# Nanobody substitutions against a bacterial PIN domain-containing protein

Target, a bacterial PIN domain-containing protein: MSYLLDTHVFLWALSNPDRIRSEIRALILNPLYPVFISAISAVEISIKQTLGKLQAPNNLEQEIEKRGFQTLALEYRHGARLRHLPNHHQDPFDRLLLAQALEESLTLITHDKKLTSYSAKVLLT

Starting nanobody, numbered sequentially like the target: QVQLVETGGGLVQAGGSLRLSCVASGGSFISYRMGWFRQAPGKERDFVAGILVLTGITYYQDSVKGRFTISRDNAKNTVYLQMNSLKPEDTAVYYCKAFVGNSGRPSAVNAVWGRGTLVTVSS

The predicted pose of the binder on its target:
């Protein structure tokens, strides 16, 4: 089983792992399981940090490599899938992360309960 | 095609030690994510230990932490499980698992299992 982290869960894994539910934390700390970090999260972090709405470490790429996480590029088909998702959620980054997870058959790990209404392949933490 | 072959299982008294080996073939070993699972009679397969071959990062199930050590030898395309201070509850078939494939395409990532090796710990 391969996983995609939402942006907040990724940042918690780096700086505040006790905020992640213990069984989920075990999954993402275990290097056996492929864990992806989306380019969408890089965009979200850059935009929100500039707006003062988010704090993130400066060395994110090094932190990804250090933990054995894998980066995941944004492809046109990920954005195109967004048009077919129900409009239950206002955060475009979370919706795009969900679209990407569905397209790539990844299990999305998120802190956002609203995303669980879209698919069984969403793991709430 | 990636293949995994486990060896090193056997019968051992409680308190003893065994070393399991998992030899991987058919691909680029350095890129693998590998681990050990075990299945006791009548139970599901449970995770034991994992390793990222590239960096050597490891992770252990709590019940084996401090007693078991996972390691790799890149020259031999082999992952080991050193099992010390064995208990009767460690009795199981031990399976090697690998995730292999291209990191840039999640759909190209495949899971591969070995056939297993039996470990019996007598009291």

All structures and binding effects described here were predicted by computation rather than measured.

## Across the CDR loops

Mutant: N110Y; predicted classification: affinity-enhancing. Neither asparagine nor tyrosine at this CDR3 position made lasting contact with the target, so the contacts did not explain the gain. N110Y became the reference.

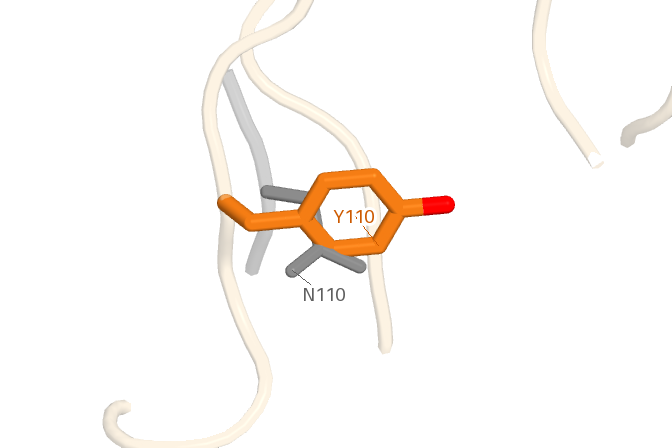
N110Y, with the old side chain gray and the new one orange; target residues, blue in these close-ups, are too distant to appear. Here and below, any dashes link polar atoms that lie close in one sampled model; the text counts only contacts that most of the models share.

The L54R+F99V+V109N mutant was computed to be beneficial. In CDR2, R54 formed a salt bridge with target E65, where leucine had made no stable contact. In CDR3, F99 had covered target L32, Y33 and P34, while the smaller valine kept only P34; position 109 remained peripheral. Binder R33 gained packing against target P31 as binder I57 and Y59 lost it. The new charge pair was a plausible cause, though not isolated. This mutant became the reference.

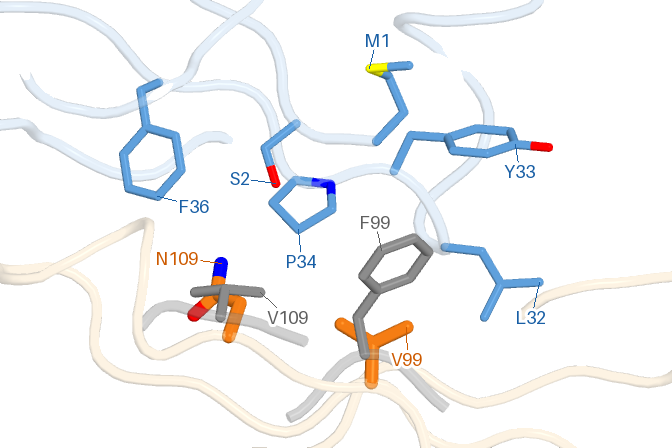
F99V and V109N beside target S2, L32, Y33, P34 and F36.

S28T left predicted affinity essentially unchanged. Neither side chain at this CDR1 position engaged the target, and the reference was kept.

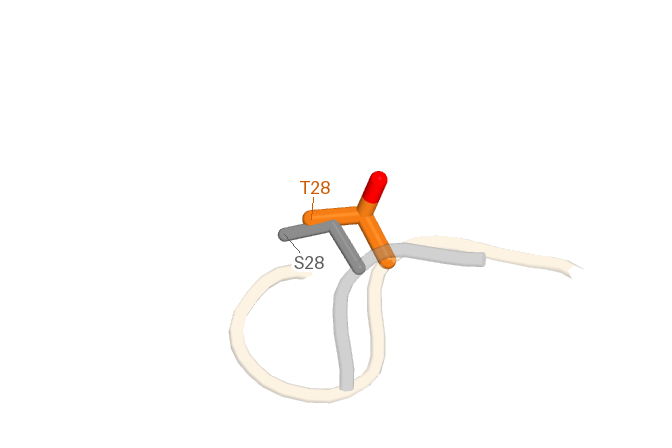
S28T, with no target residue near enough to draw.

## CDR3 and the residues near target L32

In the model, I57D+V100S+N109T left the binder much worse at binding. I57 in CDR2 had rested against target R67, whereas aspartate only grazed K66, and binder Y59 lost target A26. In CDR3, S100 brushed target Q70 and T109 settled against P34. Lost nonpolar packing may have outweighed any attraction between aspartate and the basic target residues, but no single substitution could be blamed.

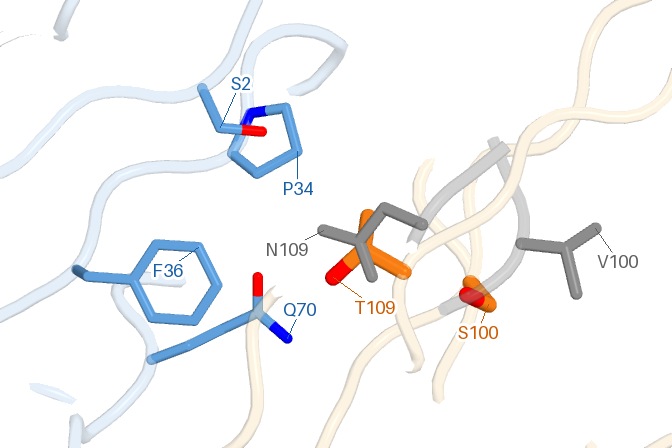
N109T and V100S near target S2, P34, F36 and Q70.

S103A was predicted to be binding-neutral and was not adopted. This CDR3 serine lightly touched target Q70 and T71; alanine added equally faint contacts with F36 and L72. The hydroxyl appeared dispensable.

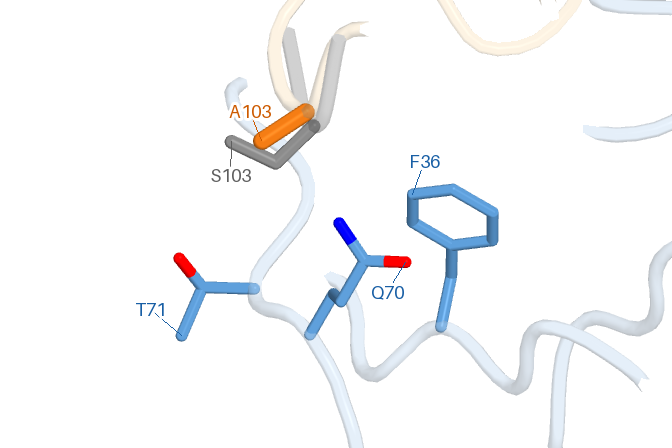
S103A near target F36, Q70 and T71.

Against the reference, G50E+I57M+P106Y lost heavily on predicted affinity. No reliable binding arrangement emerged, so the new contacts could not be read. In the reference, G50 in CDR2 lay near target P31 and L32, I57 met R67, and P106 in CDR3 sat against F36, L72 and E104. Glutamate might have crowded the nonpolar patch near G50, although all three sites changed together.

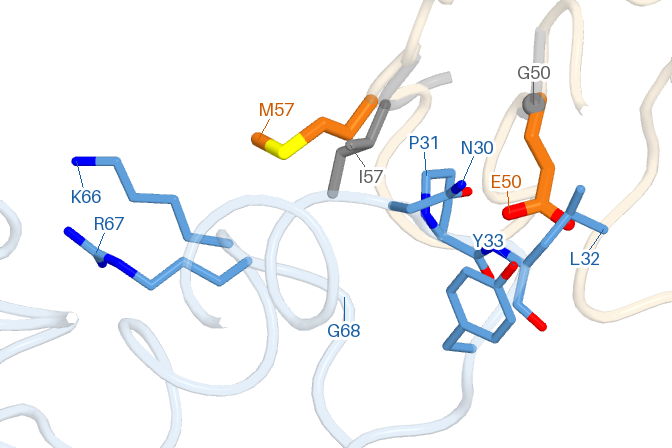
I57M and G50E laid onto the reference pose, near target N30 to Y33 and K66 to G68.

Mutant: M34L+G50K+K97R; predicted classification: strongly affinity-reducing. Again the model could not place the binder with confidence. All three original residues, one from each CDR, had lightly touched target L32. M34L and K97R were conservative, making the long, charged lysine in place of glycine the likeliest suspect.

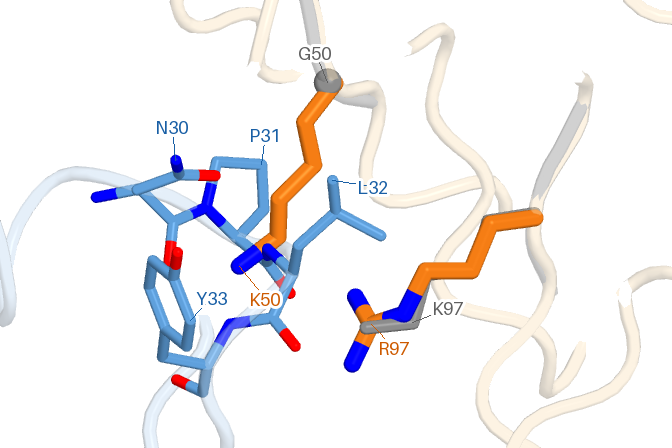
G50K and K97R laid onto the reference pose, near target N30, P31, L32 and Y33.

For N109T alone, the computed verdict was inconsequential. Threonine kept faint contacts with target S2 and P34 and dropped the one with F36, while binder R105 gained packing against target R77. The reference kept N109. This result suggested that the earlier I57D+V100S+N109T loss had come mainly from the other two substitutions.

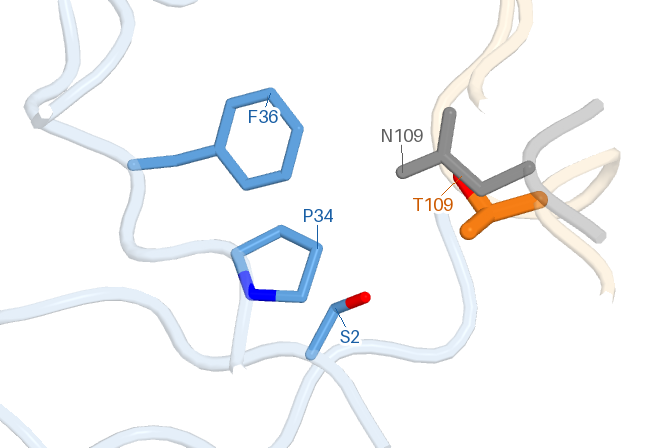
N109T beside target S2, P34 and F36.

M34I kept predicted affinity about level and was not carried forward. Both hydrophobic side chains merely skimmed target L32, so this CDR1 position seemed to tolerate a similarly sized replacement.

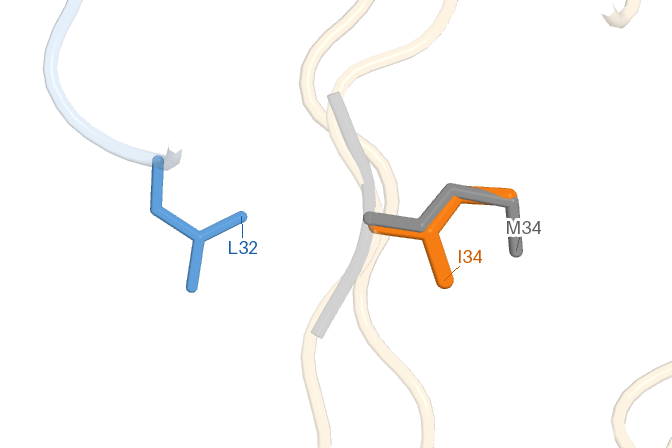
M34I next to target L32.

## CDR2 and P106

L52V+I57L+Y59R appeared to leave the modelled binder far worse at binding. Binder L52 had lain against target G68; valine met P31 instead. L57 made only glancing contacts where isoleucine had packed against target R67. Y59 had spanned target A26, L29 and N30, whereas arginine reached L29 and P31, and framework F47 also lost target N30.

New contacts from binder V99 to target L32 and from binder S107 to target E104 did not compensate. A flat aromatic ring may suit the end of this target helix better than a flexible, charged chain, but Y59R was not tested alone.

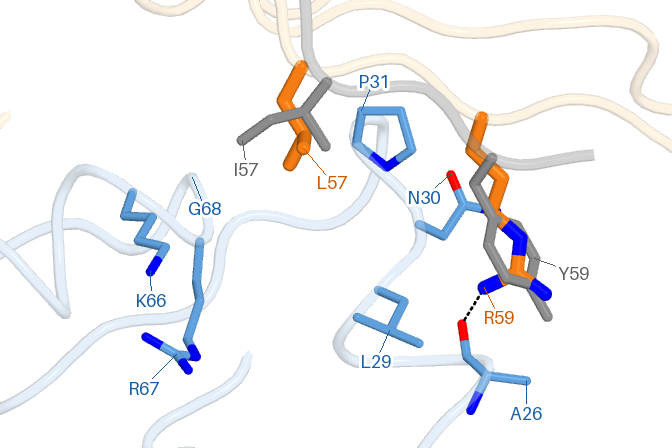
Y59R and I57L near target A26, L29, N30, P31, K66 and R67.

R54G+T55N+I57N was predicted to hinder binding severely. Glycine gave up the salt bridge to target E65 and made a backbone-to-backbone hydrogen bond with K66. Position 55 moved from grazing target E65 to grazing K66 and R67, and position 57 traded its R67 packing for a faint touch on L29. The binder shifted on the target, and its R33 lost target L32. The salt bridge may have helped hold CDR2 in place.

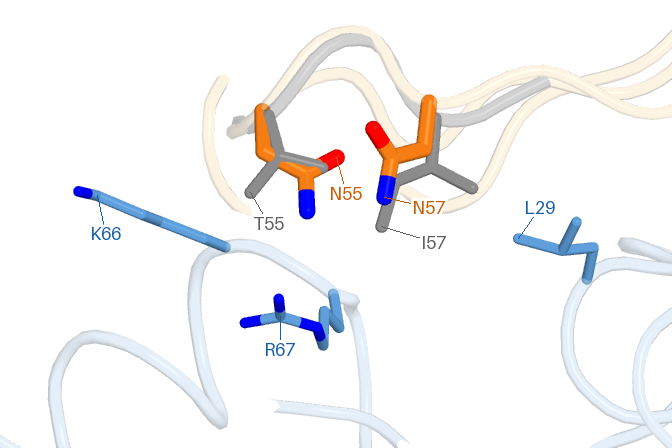
I57N and T55N near target L29, K66 and R67, with the old binder laid onto the new pose.

P106Y alone lost to the reference on predicted affinity. Tyrosine retained target L72 and E104 but not F36. Proline's compact ring probably fitted this surface better, and may also have stiffened CDR3. The loss was milder than with G50E+I57M+P106Y, implying that the other substitutions there had added to the damage.

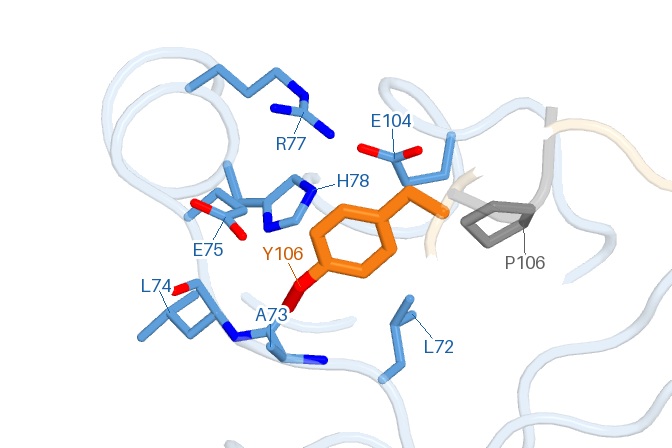
P106Y beside target L72, E75, R77, H78 and E104.

Mutant: G50D; predicted classification: strongly affinity-reducing. This substitution alone left the model without a credible bound pose. All three mutants with a charged residue here had now behaved alike, whichever the sign. There was probably too little room beside target P31 and L32, or too high a cost for burying a charge; uncharged replacements were not tried.

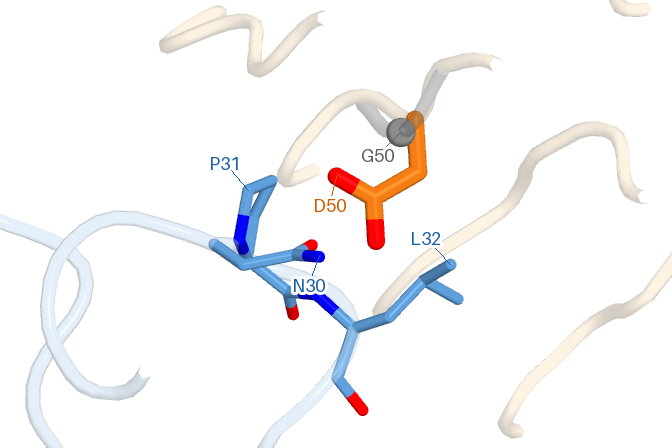
G50D laid onto the reference pose, near target N30, P31 and L32.

## Positions 33 and 57

The R33M+T55D+P106L mutant was computed to be highly detrimental. R33 in CDR1 had hydrogen-bonded to target Q70 and the backbone of P31 and G68, while lying against P31, L32 and P34. Methionine made only packing contacts, with P31 and G68. D55 had no lasting partner, and L106 left the target F36, L72 and E104 patch, merely brushing E61.

The pose shifted: binder I57 lost target R67 and binder Y59 exchanged target A26 for P31. Binder K97 and V99 picked up target L32, but apparently could not make up for disturbing two anchors at once.

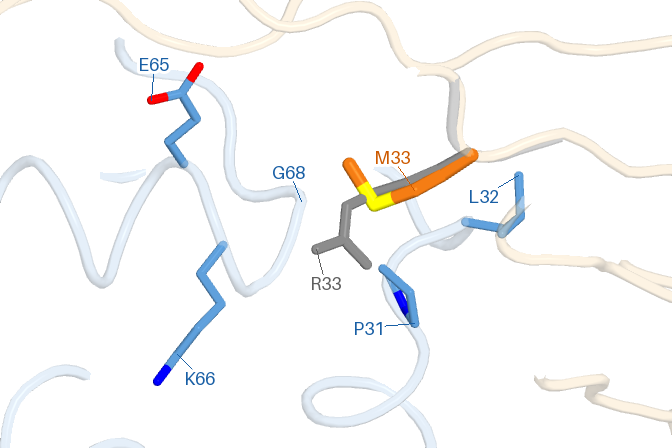
R33M near target P31, L32, E65, K66 and G68, with the old binder laid onto the new pose.

R33D by itself lowered predicted affinity sharply. Aspartate kept only a contact with target P31. Short and unable to donate hydrogen bonds, it could not replace arginine opposite backbone carbonyls. Binder I57 again lost target R67 and binder Y59 lost A26, despite some new CDR2 packing against target P31 and E65. Together with the methionine mutant, this suggested that the site needed both reach and hydrogen-bond donors.

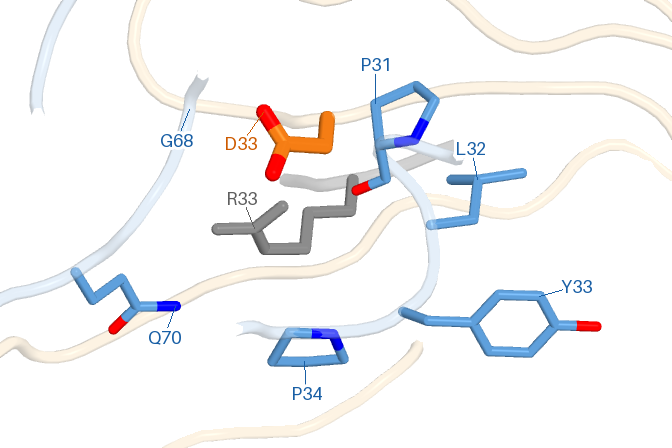
R33D facing target P31, L32, Y33, P34, G68 and Q70.

In the model, I57N+N109T+A111D left the binder no better or worse at binding, and the reference stood. N57 replaced packing against target R67 with a hydrogen bond to the K66 backbone. T109 stayed peripheral, D111 made no stable contact, and binder V99 gained target L32. Position 57 therefore did not strictly need a hydrophobic residue, which pointed toward R54G or T55N in the earlier R54G+T55N+I57N loss.

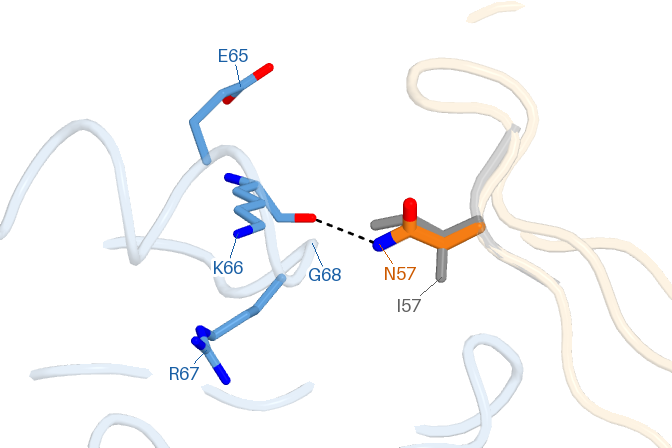
I57N beside target E65, K66, R67 and G68.

## CDR3 near target F36, R77 and E104

Y32L+G101V+G104R was predicted to help binding. Binder position 32, in CDR1, stayed clear of the target, and neither CDR3 glycine had made lasting contact. V101 now nestled against target P34, F36 and Q70, and the backbone of R104 hydrogen-bonded to target R77. Binder S107 also gained hydrogen bonds and packing with target E104. Replacing the glycines may have both covered nonpolar surface and steadied the loop, though the contributions were not separated. This mutant became the reference.

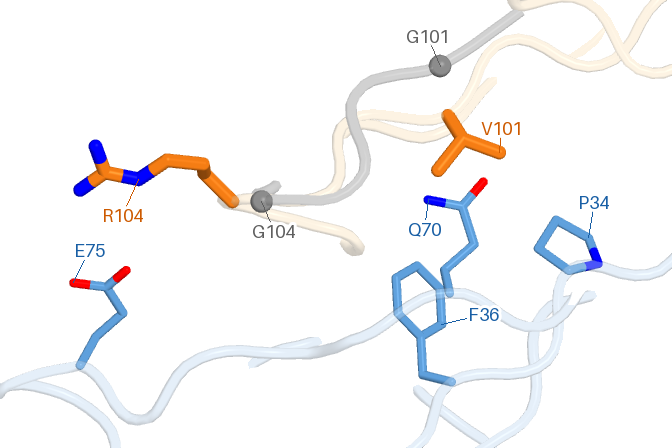
G101V and G104R near target P34, F36, Q70 and E75.

Against that reference, M34K+L52D+R105D lost badly on predicted affinity. K34 still only skimmed target L32, now bringing a charge near a hydrophobic residue. D52 weakened the packing that leucine had made against target G68. R105 had lain against target R77 despite their like charges; aspartate lost that contact and faced another like charge, target E104. Binder V101 lost target F36 and Q70, and binder S107 lost a hydrogen bond to target E104. Any of the three substitutions could have contributed.

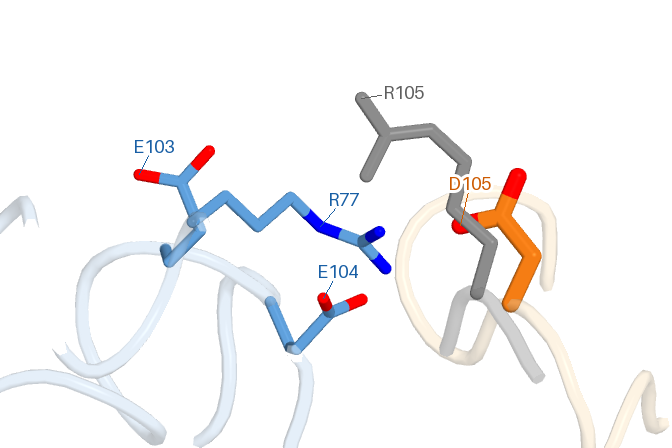
R105D near target R77, E103 and E104.

## What this target wants

The best design carried N110Y, L54R+F99V+V109N and Y32L+G101V+G104R. Its predicted binding was far better than that of the start, with a confidently modelled interface.

Final sequence: QVQLVETGGGLVQAGGSLRLSCVASGGSFISLRMGWFRQAPGKERDFVAGILVRTGITYYQDSVKGRFTISRDNAKNTVYLQMNSLKPEDTAVYYCKAVVVNSRRPSANYAVWGRGTLVTVSS

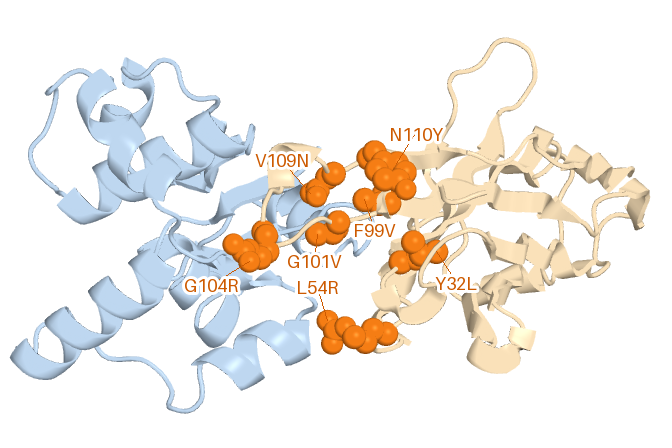
The final complex, with the target pale blue, the binder pale orange and side chains that differ from the start as orange spheres.

The predictions favored a binder that surrounded the target loop from N30 to P34. Binder R33 supplied a long hydrogen-bond donor for target P31, G68 and Q70. The aromatic binder residues F37, F47 and Y59 covered target L32, N30 and the adjoining helix end, with glycine at binder position 50 apparently leaving room for the loop.

In CDR2, the favored pattern was leucine at 52 against target G68 and arginine at 54 opposite target E65. Position 57 accepted isoleucine or, in one combination, asparagine. In CDR3, it was compact nonpolar residues at 99, 101 and 106 over target P34, F36 and L72, with hydrogen bonds from the R104 backbone to target R77 and from S107 to target E104. Binder positions 28, 34, 103 and 109 tolerated conservative changes.

The predictions argued most clearly against charge at binder position 50, loss of R33 and a bulky ring at 106. With less certainty, since the substitutions came in groups, they also disfavored removing R54 or Y59 and placing aspartate at 52, 57 or 105.